The target is an acetyltransferase (GNAT) domain-containing protein from Alphaproteobacteria, and the sequence shown may be a single domain of it.

Target sequence: MLSDRIVLRRAGENDRAALNALTQASAAYRGPYRAMLDGYVISEAQIAEDIFVLAERAGKILGYYSLTTTPAPELDLLFVANEAQGSGVGAALIADLKREAAARGIRAIKIISHPPAQAFYERMGARVVGQEPASGPVSWTRPILELTVSDERSGDRHVRGDIARQGDA

Our starting minibinder, 69 residues long: MMTIEEKFEKLDEMSERARKLYDRYKAEGDEELKKELRRALSKMSRFLWRHGGNPEVNEKGNAFIAEFE

Computed backbone of the complex, before any changes:
């Protein structure tokens, strides 16, 4: 019997095509927001350089995030498959993001939020700290959020995060 | 607010820097140059996510990145 729990694991080049397909199919970017997706591609360099983590269940990819750490910590991408909306995948991804950040000594993560996603990030504990101005085809402002990361897991508590990320191959 | 012309200028700057890193890596074989190139290309990808949103900008940027991957 395949596991039906959500499993987190580091994504790599072998996952890139699937992550690009998931991104381009996103209904969260309907209407004028679609301009952000048109022609965007996760590159080989990007997936190799940045921290990409995907969530899967029974071998099906349900979502992913990317974390950049230079010049400063930022949640760059976060996408959940249309059929997995409202199922806890987004929360699982944010929980993993916090674990990954804590392991790296990161205390705060910047998020330039897709406007419809602002409420989700706020429920996850992020706070509005500014607004990103409109820029070219992106004809709307986007909230700038800060997600604080707790350091309650100091010491050798990495096992929980590693187990959750390994998956049930 | 960055105009589309400014976005193309920024892409040209990033592409020129990436091209210089690539040429040096080919000439010297230094693995640190390969890592620098990867970081430069990743930065271009993130720029396209933040500031693209226009098919022509994204097409040009993706073409630059593909030259080195």
């Amino acid at each position: 019997m395949l596991s039906d729990r959500i499993v987190l694991r580091r994504a790599g080049e072998n996952d890139r095509a699937a992550l690009n397909a998931l991104t381009q199919a996103s209904a969260a970017y309907r209407g004028p927001y679609r301009a952000m997706l048109d022609g965007y591609v996760i590159s080989e360099a990007q997936i190799a350089e940045d921290i990409f983590v995907l969530a899967e269940r029974a071998g099906k990819i349900l979502g992913y995030y990317s974390l950049t750490t230079t010049p400063a910590p930022e949640l760059d991408l976060l996408f959940v498959a249309n059929e997995a909306q409202g199922s806890g995948v987004g929360a699982a991804l944010i929980a993993d993001l916090k674990r990954e950040a804590a392991a790296r000594g990161i205390r705060a993560i910047k998020i330039i939020s897709h406007p419809p996603a602002q409420a989700f990030y706020e429920r996850m504990g992020a706070r509005v700290v500014g607004q990103e101005p409109a820029s070219g085809p992106v004809s709307w402002t986007r909230p700038i959020l800060e997600l604080t990361v707790s350091d309650e897991r100091s010491g050798d508590r990495h096992v929980r995060g590693d187990i959750a990320r390994q998956g049930d191959a | 607010m960055m105009t589309i012309e400014e976005k193309f200028e920024k892409l040209d700057e990033m592409s020129e820097r990436a091209r210089k890193l690539y040429d040096r890596y080919k000439a010297e074989g230094d693995e640190e140059l390969k890592k620098e190139l990867r970081r430069a290309l990743s930065k271009m990808s993130r720029f396209l996510w933040r500031h693209g949103g226009n098919p022509e900008v994204n097409e040009k940027g993706n073409a630059f990145i593909a030259e080195f991957e």

The site on the target includes a hydrophobic patch (Y29, M36, L37, Y40, L77, F79), acidic residues (E44, E49, D50, E74, D76) and a loop running from P133 to V138. Each mutant is compared with the template, meaning the best design so far. Every structure we discuss, and every gain, loss or tie, is computed rather than measured.

## Mutant 1: W49R

Q: Binder W49, in helix 2, lies against the hydrophobic patch and hydrogen-bonds to the backbone of target D76. Does W49R improve predicted binding?

A: No, predicted binding is far worse. No reliable bound arrangement emerges, probably because a charged side chain suits this oily surface poorly.

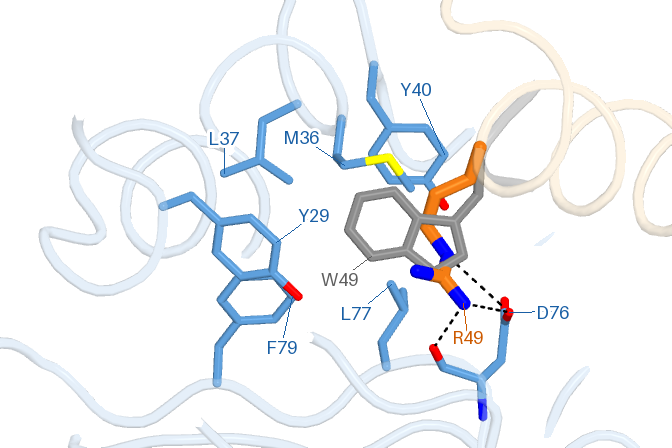
W49R, with the old side chain gray, the new one orange, and target Y29, M36, L37, Y40, D76, L77 and F79 blue. Dashes in these pictures mark polar contacts in a single prediction; some don't hold up in repeat predictions, and the text doesn't count them.

## Mutant 2: L41P

Q: Binder L41, in helix 2, rests on target A45. Is L41P worth synthesizing for tighter predicted binding?

A: No, it is expected to bind far worse. The binder cannot be placed with confidence. Proline lacks a backbone NH and likely disrupts the helix.

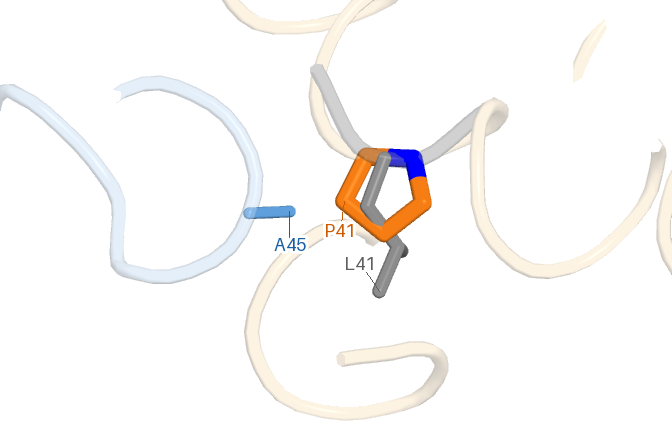
L41P beside target A45.

## Mutant 3: S42A

Q: Binder S42, in helix 2, touches target E49 and hydrogen-bonds to target D50. Would switching to S42A improve our hit?

A: Yes, a predicted improvement, and S42A enters the template. Alanine gives up the hydrogen bond but fits against target A45 and E49, while binder R46 settles against target D50. Its compactness and preference for helices may explain the gain.

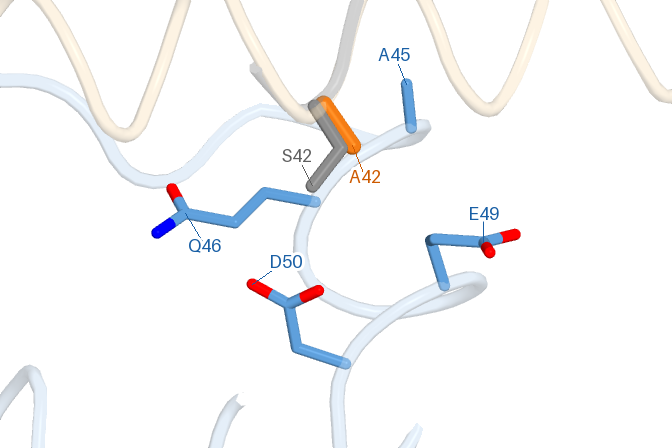
S42A with target A45, Q46, E49 and D50.

## Mutant 4: W49L

Q: Binder W49 spans the hydrophobic patch and bonds to the backbone of target D76. Does W49L raise predicted binding?

A: No, predicted binding falls. Leucine reaches only target Y40 and L77, and the hydrogen bond disappears. Being hydrophobic is apparently not enough here.

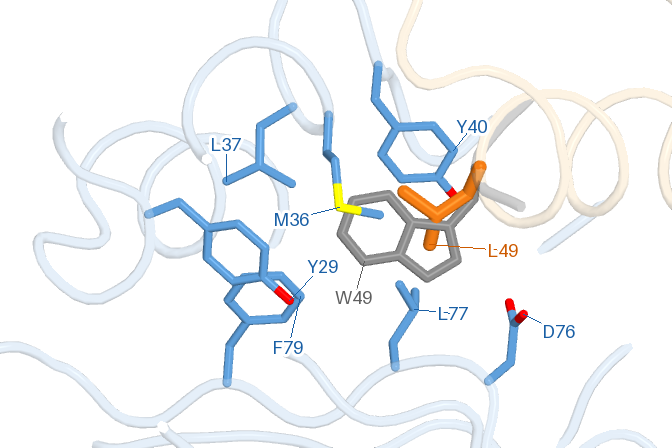
W49L with target Y29, M36, L37, Y40, D76, L77 and F79.

## Mutant 5: A42R

Q: Binder A42 sits against target A45 and E49. Is A42R worth making?

A: No, it is predicted to bind worse. Arginine adds contacts with target Q46 and T68, a salt bridge to D50 and a hydrogen bond to the T70 backbone. However, binder R39 loses target E49 and binder L41 loses target A45, which may outweigh those gains.

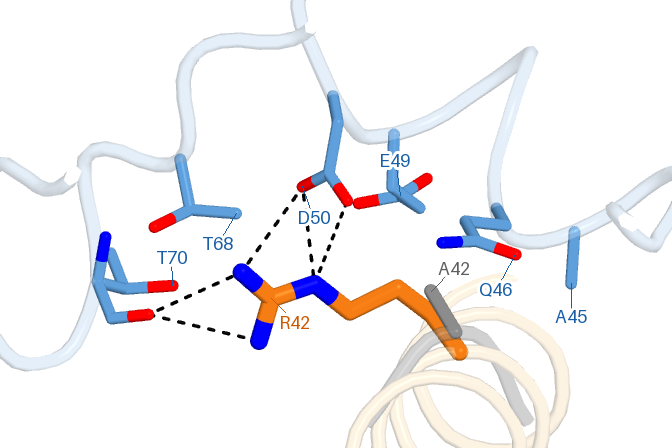
A42R with target A45, Q46, E49, D50, T68 and T70.

## Mutant 6: E69L

Q: E69, the binder's C-terminal residue, hydrogen-bonds to target S43 and the backbone of target E44 and A45, though it sits near E44's like charge. Would E69L improve on the template?

A: No, a predicted setback. Leucine touches only target E44. The lost hydrogen bonds seem to matter more than any repulsion relieved.

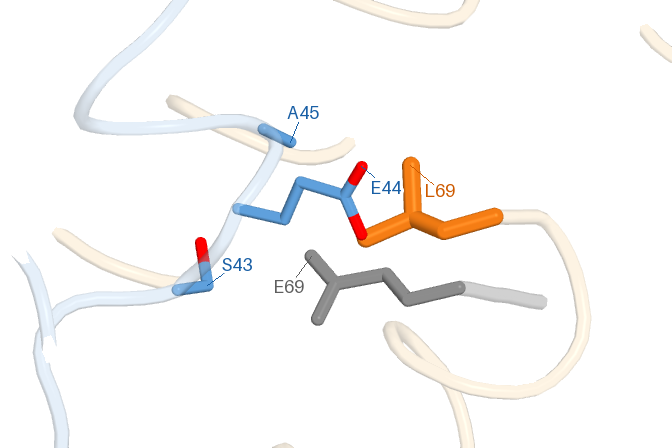
E69L with target S43, E44 and A45.

## Mutant 7: A42M

Q: Return to binder A42, next to target A45 and E49. Does A42M strengthen modelled binding?

A: No, modelled binding drops sharply. Methionine keeps only target E49, and binder R39 and R46 lose packing against target E49 and D50, respectively. A long side chain with no polar tip may fit badly among these acids.

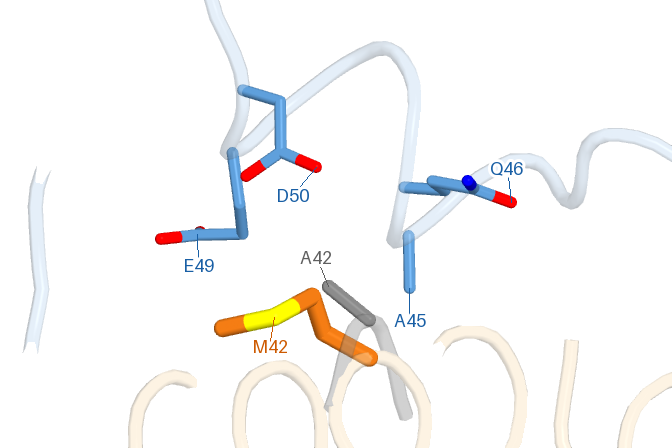
A42M with target A45, Q46, E49 and D50.

## Mutant 8: H51Y

Q: Binder H51, at the end of helix 2, only grazes target E132 and S135. Does H51Y merit synthesis?

A: Likely so: predicted binding improves, and H51Y is carried forward. Tyrosine grazes the same residues, so the contacts do not explain the gain.

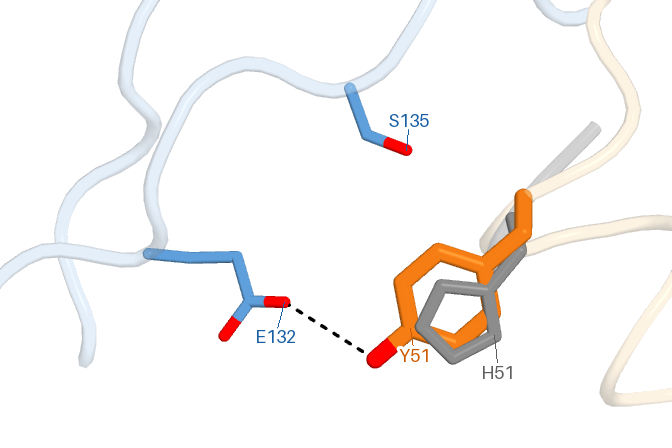
H51Y near target E132 and S135.

## Mutant 9: N62A

Q: Binder N62, in helix 3, touches target V41 and hydrogen-bonds to the backbone of target G39. Would adopting N62A improve our hit?

A: Yes, a computed improvement, and we keep it. Alanine loses the hydrogen bond but retains target V41. Binder L48 and N58 now meet target Y40, and binder P55 meets target D38, suggesting that the smaller side chain lets the surfaces close together.

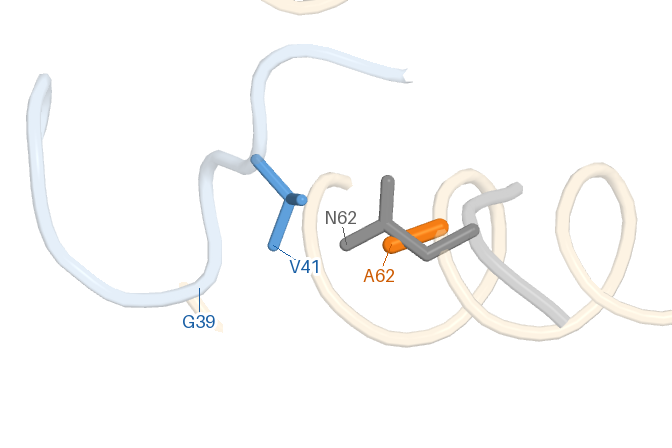
N62A with target G39 and V41.

## Mutant 10: I4L/A42R

Q: Binder I4, in helix 1, leans on target P137, and binder A42 on target A45 and E49. Does I4L/A42R improve predicted binding?

A: Yes, predicted binding goes up, and both substitutions join the template. Leucine keeps target P137, while arginine again bridges to target D50 and bonds to the T70 backbone. Binder R46 trades its salt bridge with target D50 for one with E74, and binder N54 gains a backbone hydrogen bond to target A35. A42R alone does worse on an earlier template, so context may matter, and neither substitution can take the credit alone.

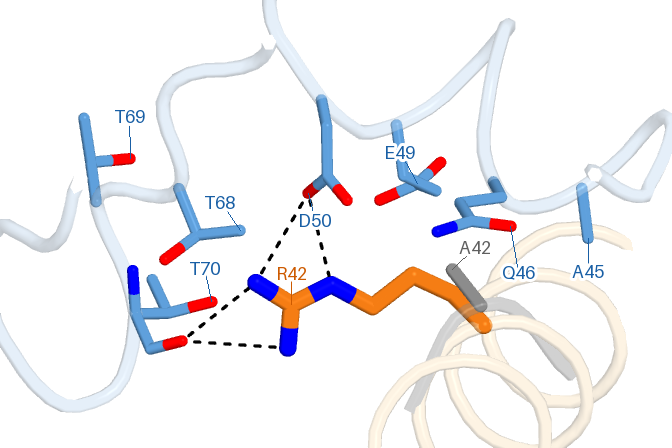
A42R with target A45, Q46, E49, D50, T68, T69 and T70.

## Mutant 11: R46K

Q: Binder R46, in helix 2, forms salt bridges with target E74 and D76 and hydrogen-bonds to target T68. Is R46K worth synthesizing?

A: Probably not; predicted binding looks about the same, so the template stands. Lysine preserves those polar interactions, suggesting that either positive side chain serves.

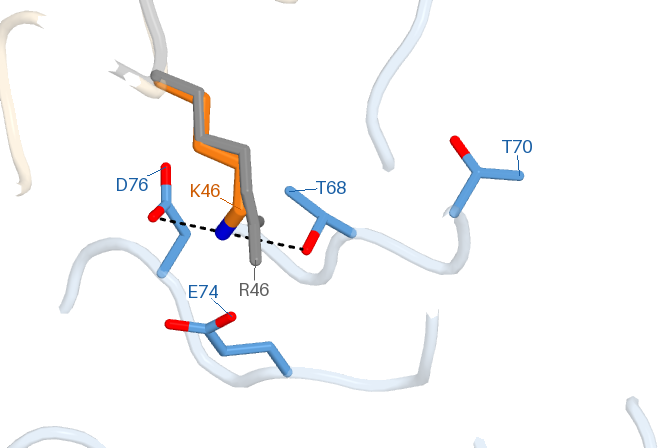
R46K with target T68, T70, E74 and D76.

## Mutant 12: G52M

Q: Binder G52, in the loop after helix 2, just brushes target P137. Would G52M make a better template?

A: No, a large predicted setback. Methionine only skims target P137 and V138, while binder M2 and K7 lose contacts with that same target loop. The binder's turn may need glycine's small size or backbone freedom.

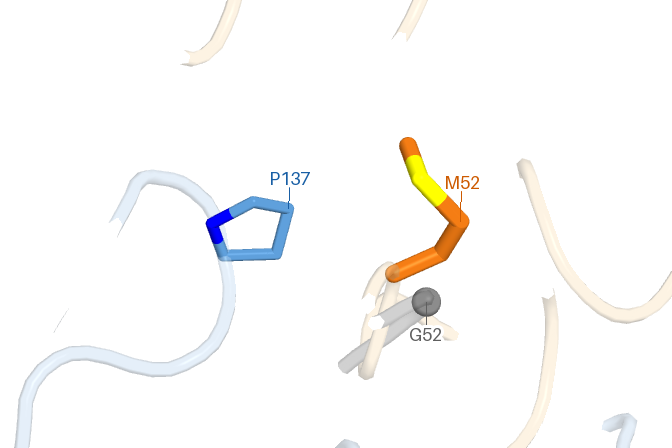
G52M near target P137.

## Mutant 13: W49L/E69R

Q: Binder W49 covers the hydrophobic patch, and binder E69 bonds to the backbone of target E44 and A45. Does W49L/E69R increase computed binding?

A: No, computed binding is far worse, and no dependable complex emerges. Both anchors are probably weakened, since leucine is smaller and arginine cannot accept glutamate's hydrogen bonds.

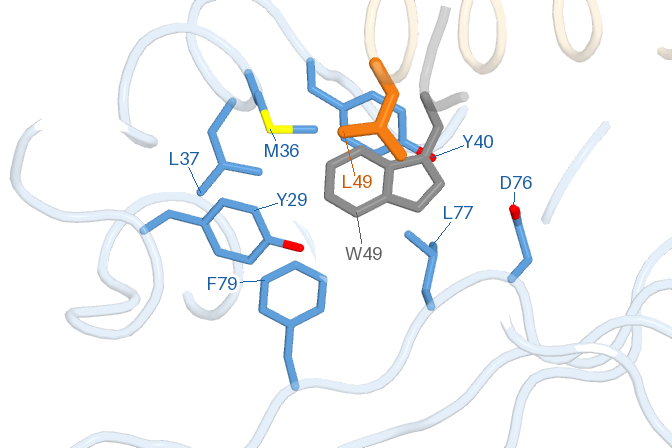
W49L with target Y29, M36, L37, Y40, D76, L77 and F79.

## Mutant 14: W49L

Q: Binder W49 still spans the hydrophobic patch in our present template. Is W49L alone worth making here?

A: No, it is again expected to bind worse. Leucine touches target Y40, D76 and L77 but loses Y29, M36, L37, F79 and the hydrogen bond. The drop is smaller than for W49L/E69R, suggesting that E69R adds harm in that pair.

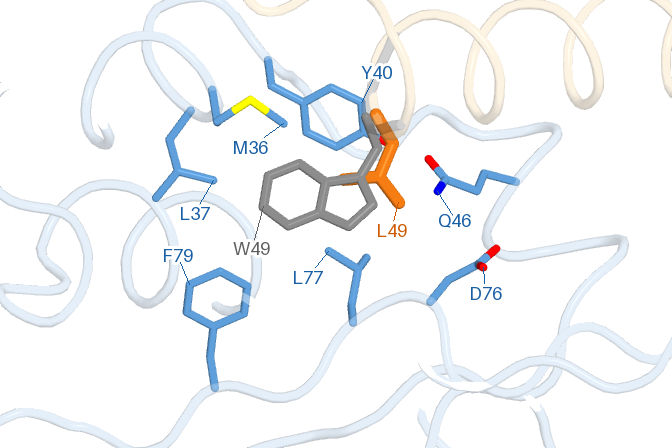
W49L with target M36, L37, Y40, Q46, D76, L77 and F79.

## Mutant 15: R39Q

Q: Binder R39, in helix 2, makes only glancing contact with target E49. Would swapping in R39Q improve our hit?

A: No, it is predicted to be a lateral change, and we keep the template. Glutamine is just as marginal against target E49, so this charge seems to contribute little.

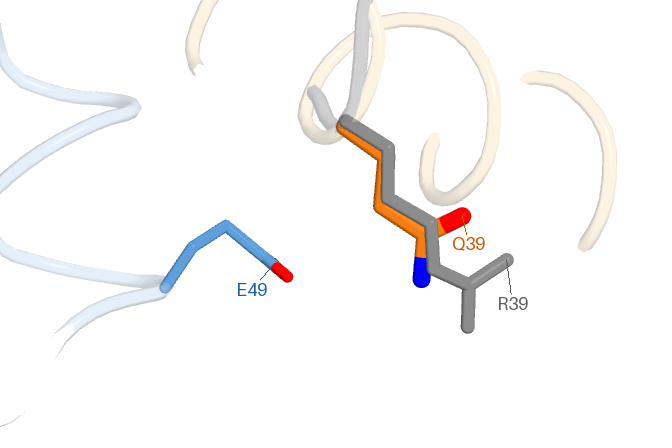
R39Q near target E49.

## Mutant 16: N54V/A62N

Q: Binder loop residue N54 touches target P137 and bonds backbone to backbone with target A35, while binder A62 rests on target V41. Does N54V/A62N help predicted binding?

A: No, predicted binding falls steeply. Valine keeps target P137 but loses the bond to A35, and asparagine regains its bond to target G39. Undoing the favorable N62A probably costs something, and branched valine may distort the loop, but we cannot separate their shares.

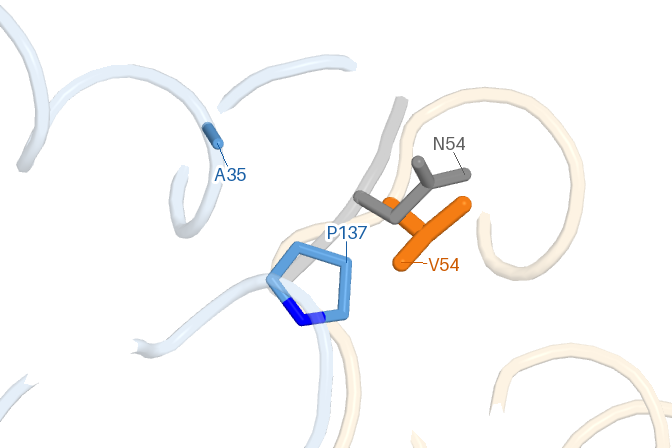
N54V with target A35 and P137.

## Mutant 17: R42M

Q: Binder R42 contacts target A45, Q46, E49 and T68, bridges to D50 and bonds to the T70 backbone. Is R42M worth synthesizing?

A: No, it is predicted to bind far worse. Only the contact with target E49 survives. As with A42M, methionine seems to bring bulk without the polar interactions that could pay for it.

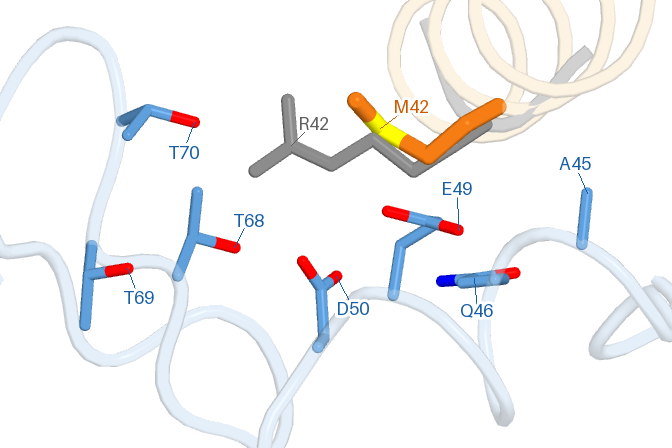
R42M with target A45, Q46, E49, D50, T68, T69 and T70.

## Mutant 18: E59D

Q: Binder E59, in helix 3, scarcely reaches target G39. Would E59D improve on the template?

A: No, a computed setback. Aspartate is similarly peripheral, so its own contacts offer no explanation. Binder N54 loses its backbone bond to target A35, hinting at an indirect effect.

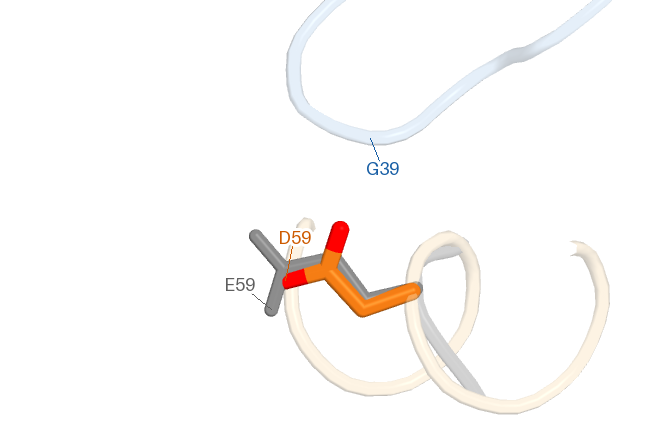
E59D near target G39.

## Mutant 19: M1G/W49M

Q: The binder's N-terminal M1 skims target P133 through G136, and binder W49 covers the hydrophobic patch. Does M1G/W49M improve predicted binding?

A: No, predicted binding is far worse. Glycine brushes only target A134 and S135. Methionine keeps target L37, Y40 and L77 but loses the rest of the patch and the bond to D76. Losing tryptophan is a plausible cause, though neither substitution is tested alone.

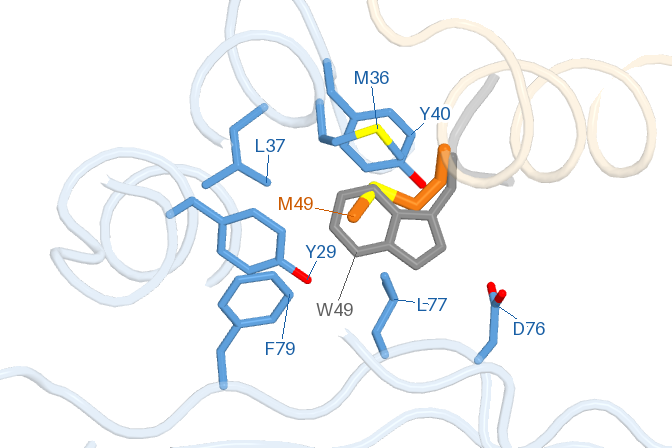
W49M with target Y29, M36, L37, Y40, D76, L77 and F79.

## What this target wants

The best design carries I4L/S42R/H51Y/N62A relative to the start. It is predicted to bind far better, with a confidently modelled interface.

Final sequence: MMTLEEKFEKLDEMSERARKLYDRYKAEGDEELKKELRRALRKMSRFLWRYGGNPEVNEKGAAFIAEFE

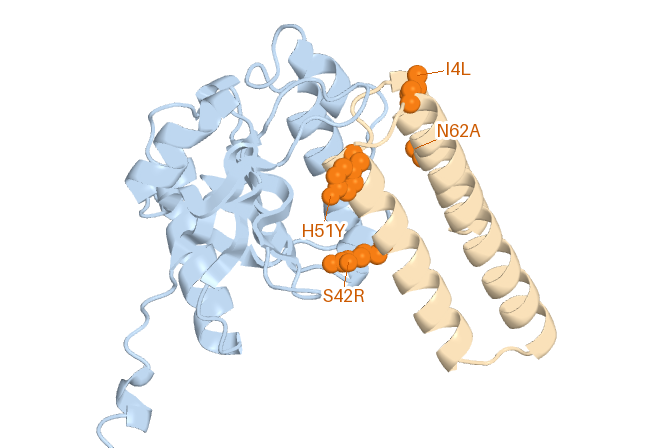
The whole final complex, with the target pale blue, the binder pale orange and the side chains that differ from the start as orange spheres.

The predictions favor an unbroken helix 2 with tryptophan at binder position 49, broad enough to cover the hydrophobic patch and able to hydrogen-bond to the backbone of target D76. They favor arginine or lysine at binder position 46, facing target E74 and D76, and glutamate at binder position 69, accepting backbone hydrogen bonds from target E44 and A45.

Binder position 42 appears to depend on context. Alanine beats serine and arginine early on, yet the best design has arginine, introduced alongside I4L and paired with target D50. The predictions also favor a small alanine at binder position 62, glycine at 52 and tyrosine at 51, which hydrogen-bonds to target E132 in the final model.

On the binder, they argue against proline at 41, methionine at 42 or 52, leucine or arginine at 69, aspartate at 59, and smaller or charged replacements for W49. Extra hydrogen bonds and salt bridges do not guarantee a predicted gain, so judge each substitution by what happens to its neighbors as well.